# Mutations in a minibinder against a Planctomycetota STAS domain protein

A lone tryptophan marks the binding site on the target, a STAS domain protein from Planctomycetota. It shares a helix with an aspartate and several aliphatic residues, and nearby loops and the start of another helix complete the site.

Target sequence: MVTTTTQGAVAVLAVDAPLNAESSDALRSAVEALPRIGRPQLVIDLSGVPLIDSAGCEALLDVRDSVCDIGGACCLAGVAPLCRDILWAAGLDEGFDVFQGTKEAVASYAR

Starting 90-residue binder: MSEEELEEAISKNAEKLIKKFGDKLDPKTIRLLKQIKKLVKKGDIDSAAKKKVFKLFNAFANLDLTEEDIKLIEAYIKAFKELREKIKKR

Here is the predicted structure of the unmutated complex.
Amino acid sequence: MVTTTTQGAVAVLAVDAPLNAESSDALRSAVEALPRIGRPQLVIDLSGVPLIDSAGCEALLDVRDSVCDIGGACCLAGVAPLCRDILWAAGLDEGFDVFQGTKEAVASYAR
Amino acid sequence: MSEEELEEAISKNAEKLIKKFGDKLDPKTIRLLKQIKKLVKKGDIDSAAKKKVFKLFNAFANLDLTEEDIKLIEAYIKAFKELREKIKKR
């Protein structure tokens, strides 16, 4: 399941399931449904995600790239230890700014 | 932990995964676990070995995992990551 909230100008997309093909489709749909106001500032909250597979990693890249292509930014929040190591194994550990939680991630955009 | 201790931890955790999930793991996943064991034993912990570890999670993401299962998987990948860090420091 993917839940969308907004904190100021920042969209927070929370995933509460393994990040696999099904939840990845939900994540992409949530990004597509975001209001088109300015350059998107996105937080993907992974605190509810116990595991990420190759489809999930591809989705994270697709979302990041699509947001960055239009001048926005994307970061991750709440990545559990296993998921951090999975991202490392996938070669994605340096491809995202990662924050302890959504509060820190949202604050990063206040510059 | 020493490289030998980390190698043993990787092997022990892989055996536990095979015992616990047995028939739920397809033969391709069992072959991946065995291939990783061989690479670890040879000290060939390169990007290709990392990629094989990553492929294991495709199989695990489709299973009903308990918190205990997640901890076992985490112990496996953590030991692998620590071993690779030690080899890179040689």

Binder helix 3 runs from target Trp88 and Ala89 across Ile86 to Leu51, Asp53 and Ser54, while helix 4 lies along target Leu82, Asp85 and Trp88. All structures and outcomes here come from a predictive model, not from experiment. Each mutant is built on and compared with the baseline, the best design so far.

## 1. E74I

Predicted affinity falls sharply with E74I. Binder Glu74, in helix 4, rests against target Leu82. Isoleucine might seem a natural partner for leucine, yet the model finds no reliable binding arrangement, a result this contact does not explain.

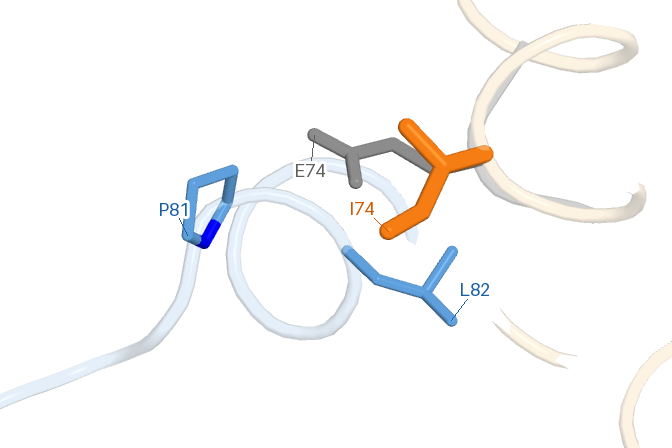
E74I beside target Pro81 and Leu82, with the old side chain gray, the new one orange and target residues blue. These views use one predicted model apiece and draw its polar contacts as dashes; some don't hold up in repeat predictions, and the text doesn't count them.

## 2. F57K

The F57K mutant is much less likely to bind, by the model. Binder Phe57, in helix 3, covers target Leu51, Leu82 and Ile86. With lysine the binder cannot be placed confidently, probably because burying a charge among these nonpolar residues is costly.

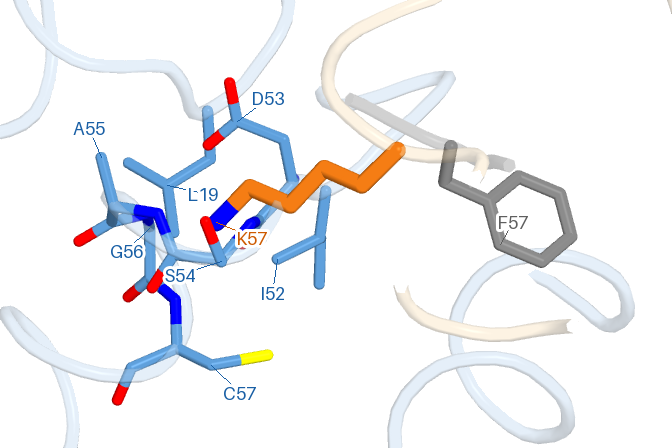
F57K laid onto the baseline pose, with target Leu19 and Ile52 through Cys57.

## 3. I70R

I70R greatly reduces predicted binding. Binder Ile70, in helix 4, only grazes target Pro50 and Leu82, but the mutant yields no dependable complex. A long, charged side chain may be a poor match for this nonpolar edge.

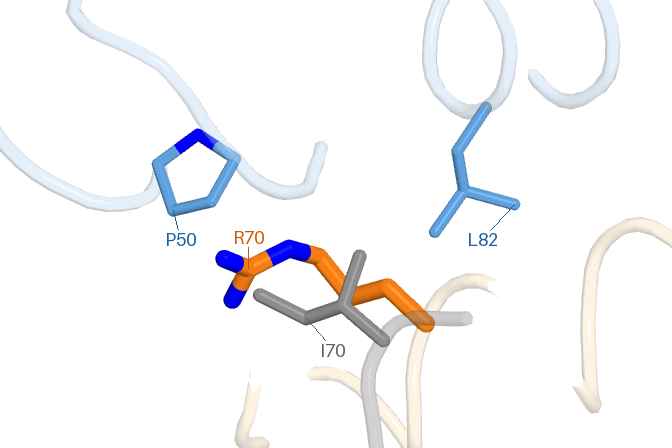
I70R with target Pro50 and Leu82.

## 4. F57W

Predicted binding is essentially unchanged by F57W. Tryptophan retains target Leu51 and Ile86, gives up Leu82 and hydrogen-bonds to the Ile52 backbone, while binder Asn58 trades a hydrogen bond to target Ser54 for packing. Gains and losses may cancel, and the baseline keeps Phe57.

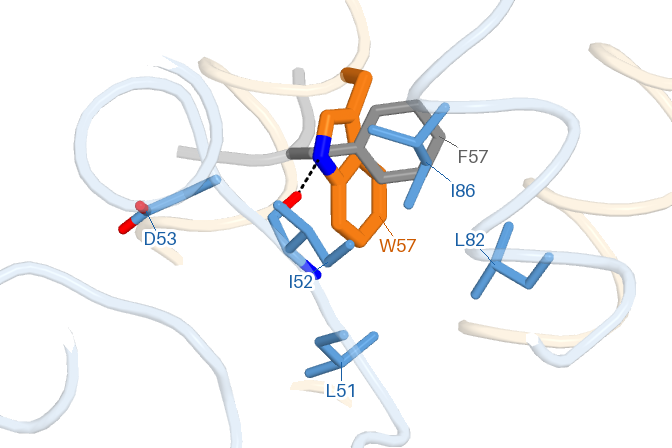
F57W among target Leu51, Ile52, Asp53, Leu82 and Ile86.

## 5. K81W

The modelled interface deteriorates with K81W. Binder Lys81, in helix 4, forms a salt bridge with target Asp85 and leans on Trp88. Tryptophan touches both but cannot pair charges, a likely reason for the decline. Binder Phe80 also loses contact with target Trp88.

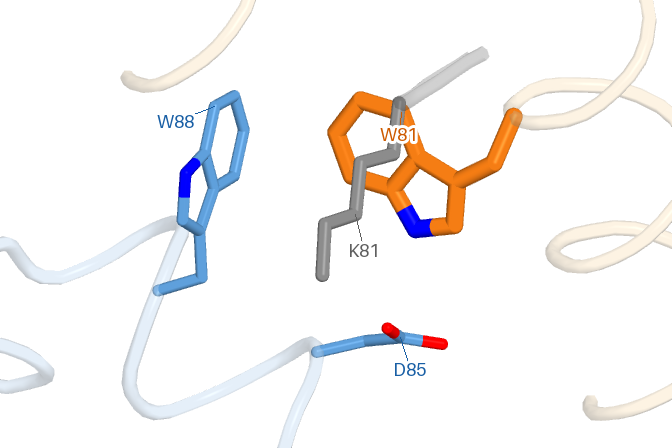
K81W next to target Asp85 and Trp88.

## 6. I77R

The I77R mutant is expected to be a weaker binder. Ile77, in binder helix 4, lies against target Asp85; arginine adds a salt bridge there and reaches Pro81 and Leu82. Losses elsewhere may outweigh the gains: binder Asn58 gives up a hydrogen bond to target Ser54, and binder Lys81 leaves target Trp88.

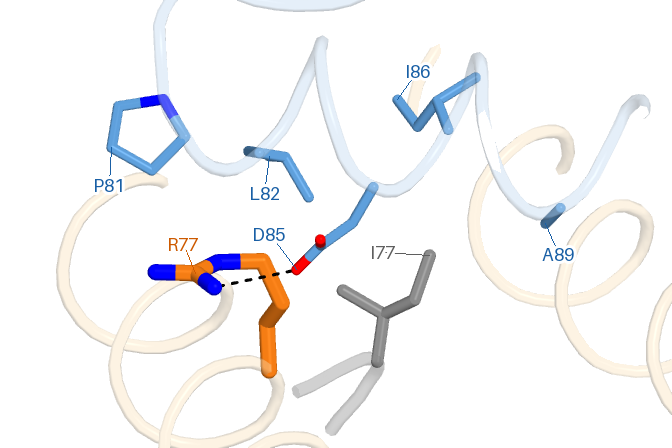
I77R with target Pro81, Leu82, Asp85, Ile86 and Ala89.

## 7. K78R

Predicted affinity rises with K78R, which enters the baseline. At this helix 4 position, lysine and arginine both only brush target Asp85, so the contacts offer no clear explanation. Arginine's broader charged group may be better able to approach the carboxylate.

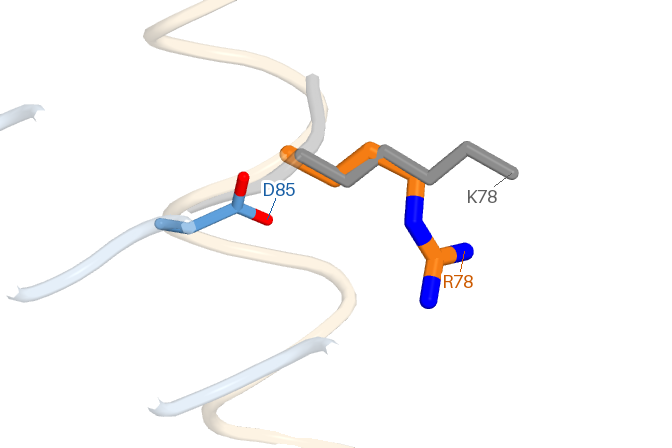
K78R near target Asp85.

## 8. K81Q

With K81Q, predicted binding is severely reduced. Neutral glutamine cannot reproduce the salt bridge from binder Lys81 to target Asp85, and the binder's placement becomes uncertain. Together with K81W, this suggests that the positive charge matters here.

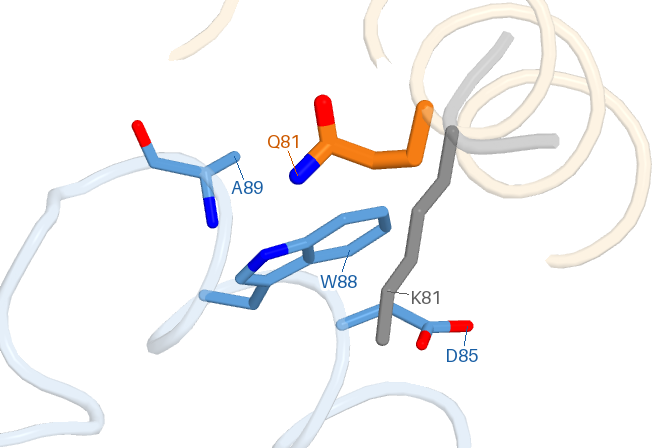
K81Q beside target Asp85, Trp88 and Ala89.

## 9. F54E

F54E makes the design far less likely to bind, by the model. Binder Phe54, in helix 3, nestles among target Asp53, Ser54, Cys57, Ile86, Ala89 and Ala90. Glutamate keeps only the alanines, and its charge probably suits this largely nonpolar hollow poorly.

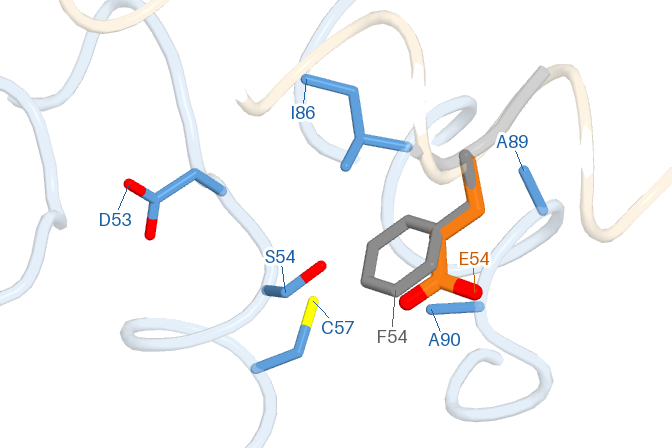
F54E with target Asp53, Ser54, Cys57, Ile86, Ala89 and Ala90.

## 10. A61N

A61N lowers predicted affinity. Binder Ala61, in helix 3, touches target Asp53, and asparagine adds a hydrogen bond to it along with contact to Leu51. The new bond may not repay the cost of stripping water from a polar amide.

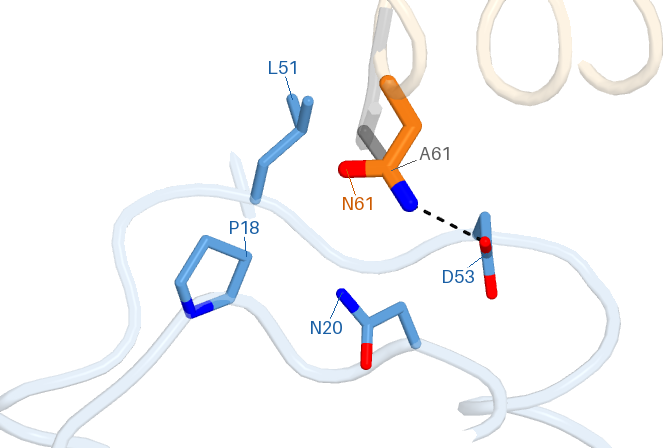
A61N facing target Pro18, Asn20, Leu51 and Asp53.

## 11. F57A

The F57A mutant is about as likely to bind as the baseline, by the model, and is not retained. Alanine reaches only target Ile86, and binder Lys50 and Phe54 lose contacts. New packing of binder Val53 on target Ile86 and Ala89 may compensate, making the ring dispensable.

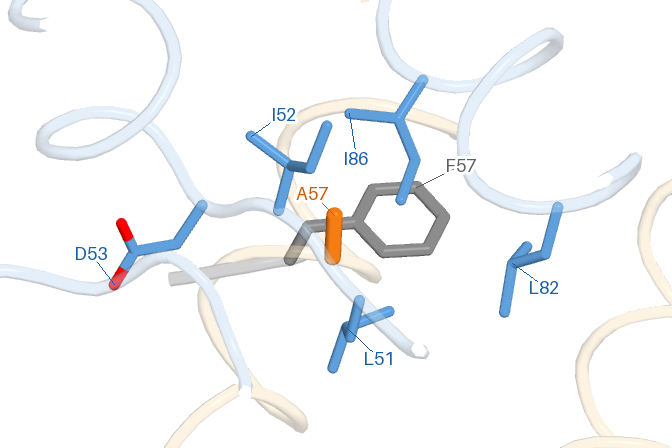
F57A among target Leu51, Ile52, Asp53, Leu82 and Ile86.

## 12. I70V

Predicted binding is reduced in the I70V mutant. Valine, like isoleucine, makes only glancing contact with target Pro50 and Leu82. The contacts leave the decline unexplained, although the shorter side chain offers less nonpolar surface.

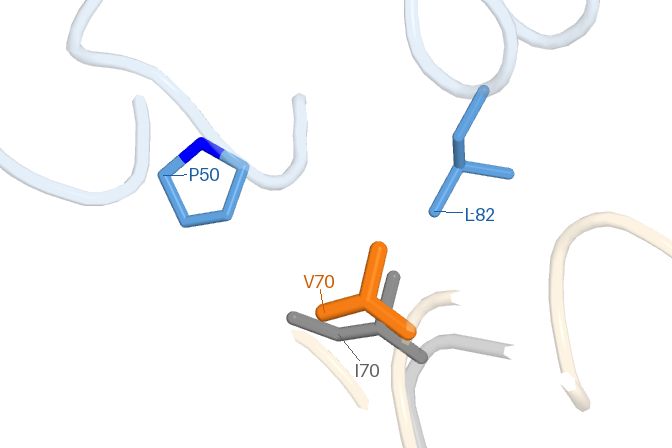
I70V alongside target Pro50 and Leu82.

## 13. N58D

The modelled interface improves with N58D, and the mutation joins K78R in the baseline. Aspartate preserves the hydrogen bonds from this helix 3 position to the backbone and side chain of target Ser54. A carboxylate may accept them more strongly, enough to offset the like charge of nearby target Asp53.

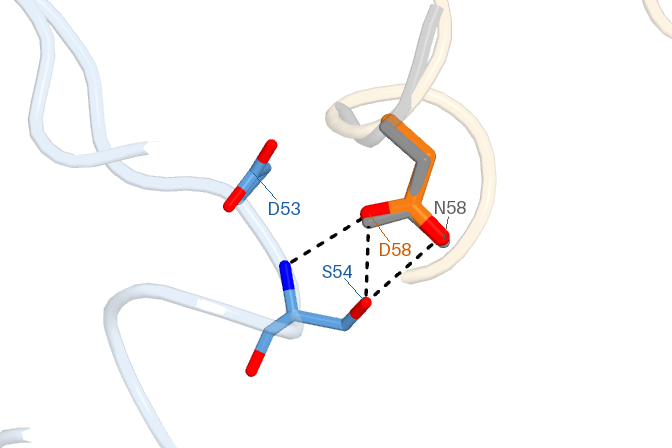
N58D with target Asp53 and Ser54.

## 14. A61V

The A61V mutant is expected to be a stronger binder and becomes the baseline. Valine keeps target Asp53 and reaches Asn20, while binder Leu65 and Ile70 replace Phe57 and Phe60 against target Leu51. Given the A61N result, extra bulk here appears useful when it is nonpolar.

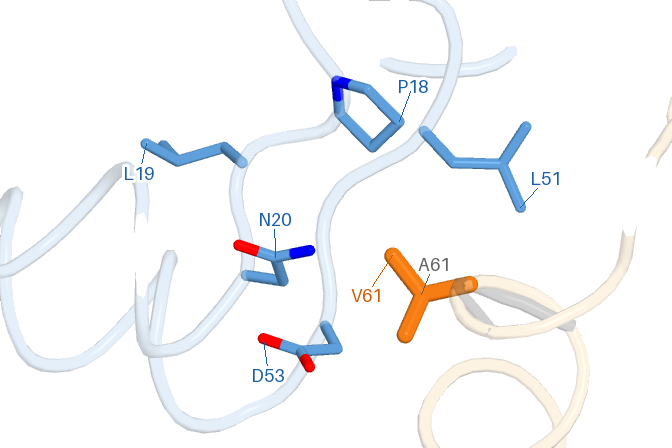
A61V facing target Pro18, Leu19, Asn20, Leu51 and Asp53.

## 15. D58E

D58E brings a steep fall in predicted affinity. Glutamate still hydrogen-bonds to the target Ser54 side chain but loses its backbone, and binder Ile70 slips off target Leu51. Asparagine and aspartate both make the backbone bond, so glutamate is probably too long.

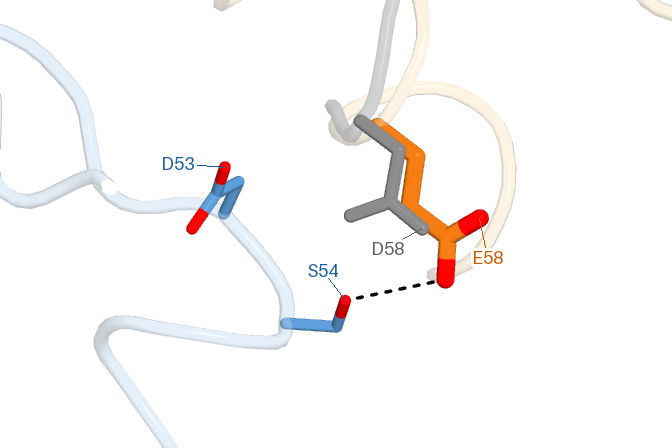
D58E beside target Asp53 and Ser54.

## 16. F54M

By the model, the F54M mutant is less likely to bind. Methionine holds much of the hollow but loses target Ser54 and Ala89. A flexible chain presumably fills this space less well than a ring, and a new hydrogen bond from binder Asn62 to target Asn20 does not make up the difference.

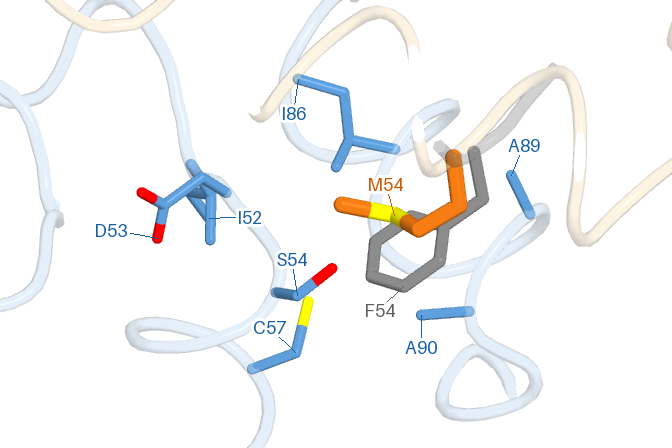
F54M with target Ile52 through Ser54, Cys57, Ile86, Ala89 and Ala90.

## 17. F80R

Predicted binding is greatly reduced by F80R. Binder Phe80, in helix 4, sits against target Trp88, and with arginine the model settles on no convincing complex. Contact between the aromatic rings may help anchor this end of the interface.

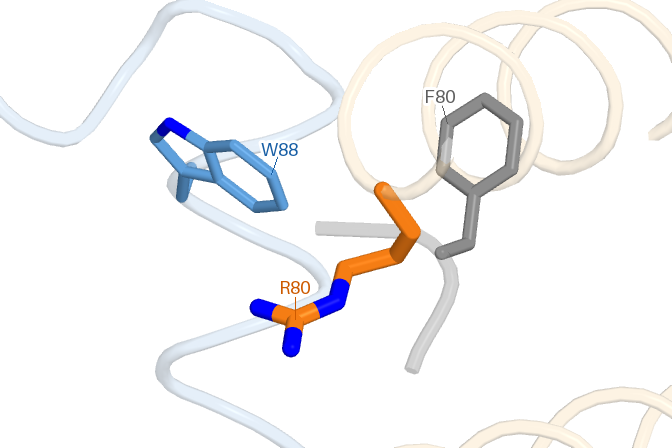
F80R next to target Trp88.

## 18. E74V

With E74V, the modelled interface deteriorates markedly. Valine still meets target Leu82, while binder Ile70 loses target Leu51 and binder Asn62 gains a hydrogen bond to target Asn20. These shifts hardly explain so large a drop. Both E74V and E74I remove a charge and put a β-branched residue in a helix, and either could contribute.

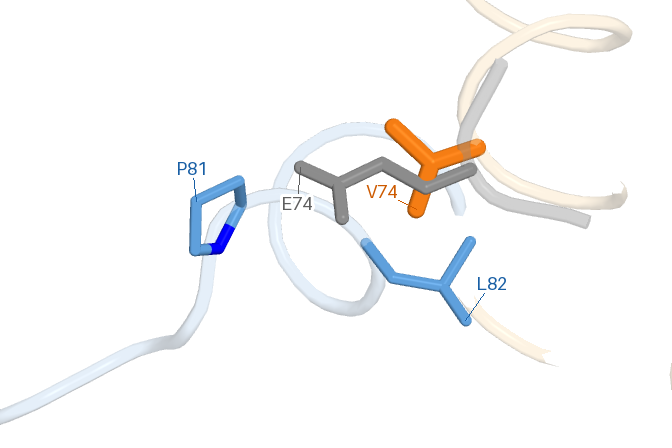
E74V near target Pro81 and Leu82.

## 19. F54Y

Predicted affinity falls with F54Y. Tyrosine keeps target Ser54, Cys57, Ala89 and Ala90 but loses Asp53 and Ile86. Its hydroxyl may displace the ring within a hollow that fits phenylalanine closely.

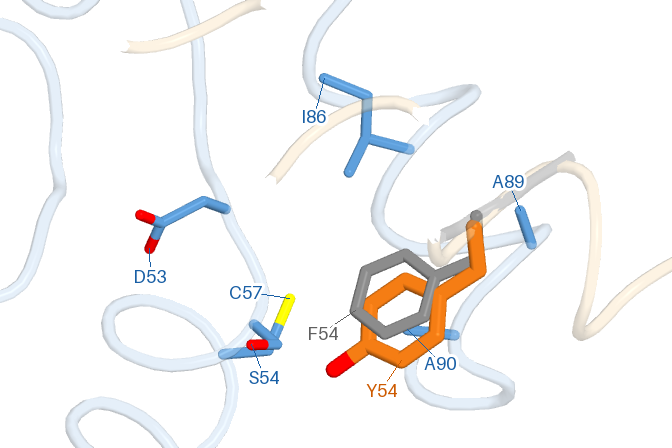
F54Y among target Asp53, Ser54, Cys57, Ile86, Ala89 and Ala90.

## The final design and what the predictions favor

The best design carries K78R, N58D and A61V. Its interface is modelled with confidence, and its predicted binding is much improved over the start.

Final sequence: MSEEELEEAISKNAEKLIKKFGDKLDPKTIRLLKQIKKLVKKGDIDSAAKKKVFKLFDAFVNLDLTEEDIKLIEAYIRAFKELREKIKKR

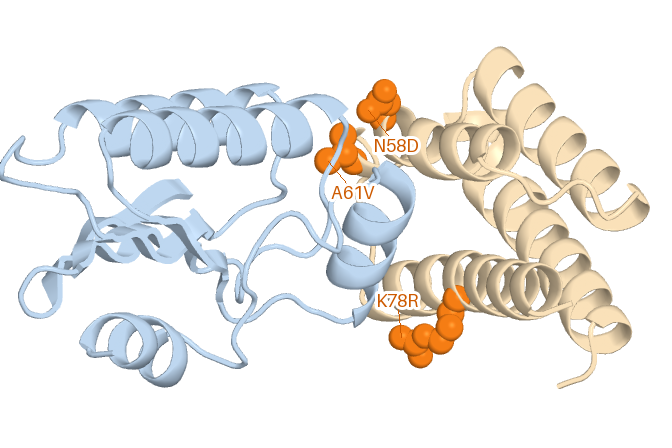
The final complex, with the target pale blue, the binder pale orange and the side chains changed by K78R, N58D and A61V as orange spheres.

On binder helix 3, the predictions favor phenylalanine at 54 for the hollow lined by target Cys57, Ile86, Ala89 and Ala90. They also favor a short hydrogen-bond acceptor at 58, preferably aspartate, for target Ser54, and a compact nonpolar valine at 61 against target Asn20 and Asp53. Binder position 57 tolerates large or small nonpolar residues.

On helix 4, they favor positive charge facing target Asp85, which forms salt bridges with binder Arg78 and Lys81 in the final model. Binder Phe80 is best kept against target Trp88, where binder Lys50, Lys81 and Arg84 also gather. Binder Ile70 and Glu74 are worth preserving despite their modest contacts.

The predictions disfavor charged replacements for the binder's nonpolar residues at 54, 57, 70, 77 and 80, and neutral residues at 81. They also argue against a longer side chain at 58, a shorter one at 70, a polar amide at 61 and β-branched hydrophobic residues at 74.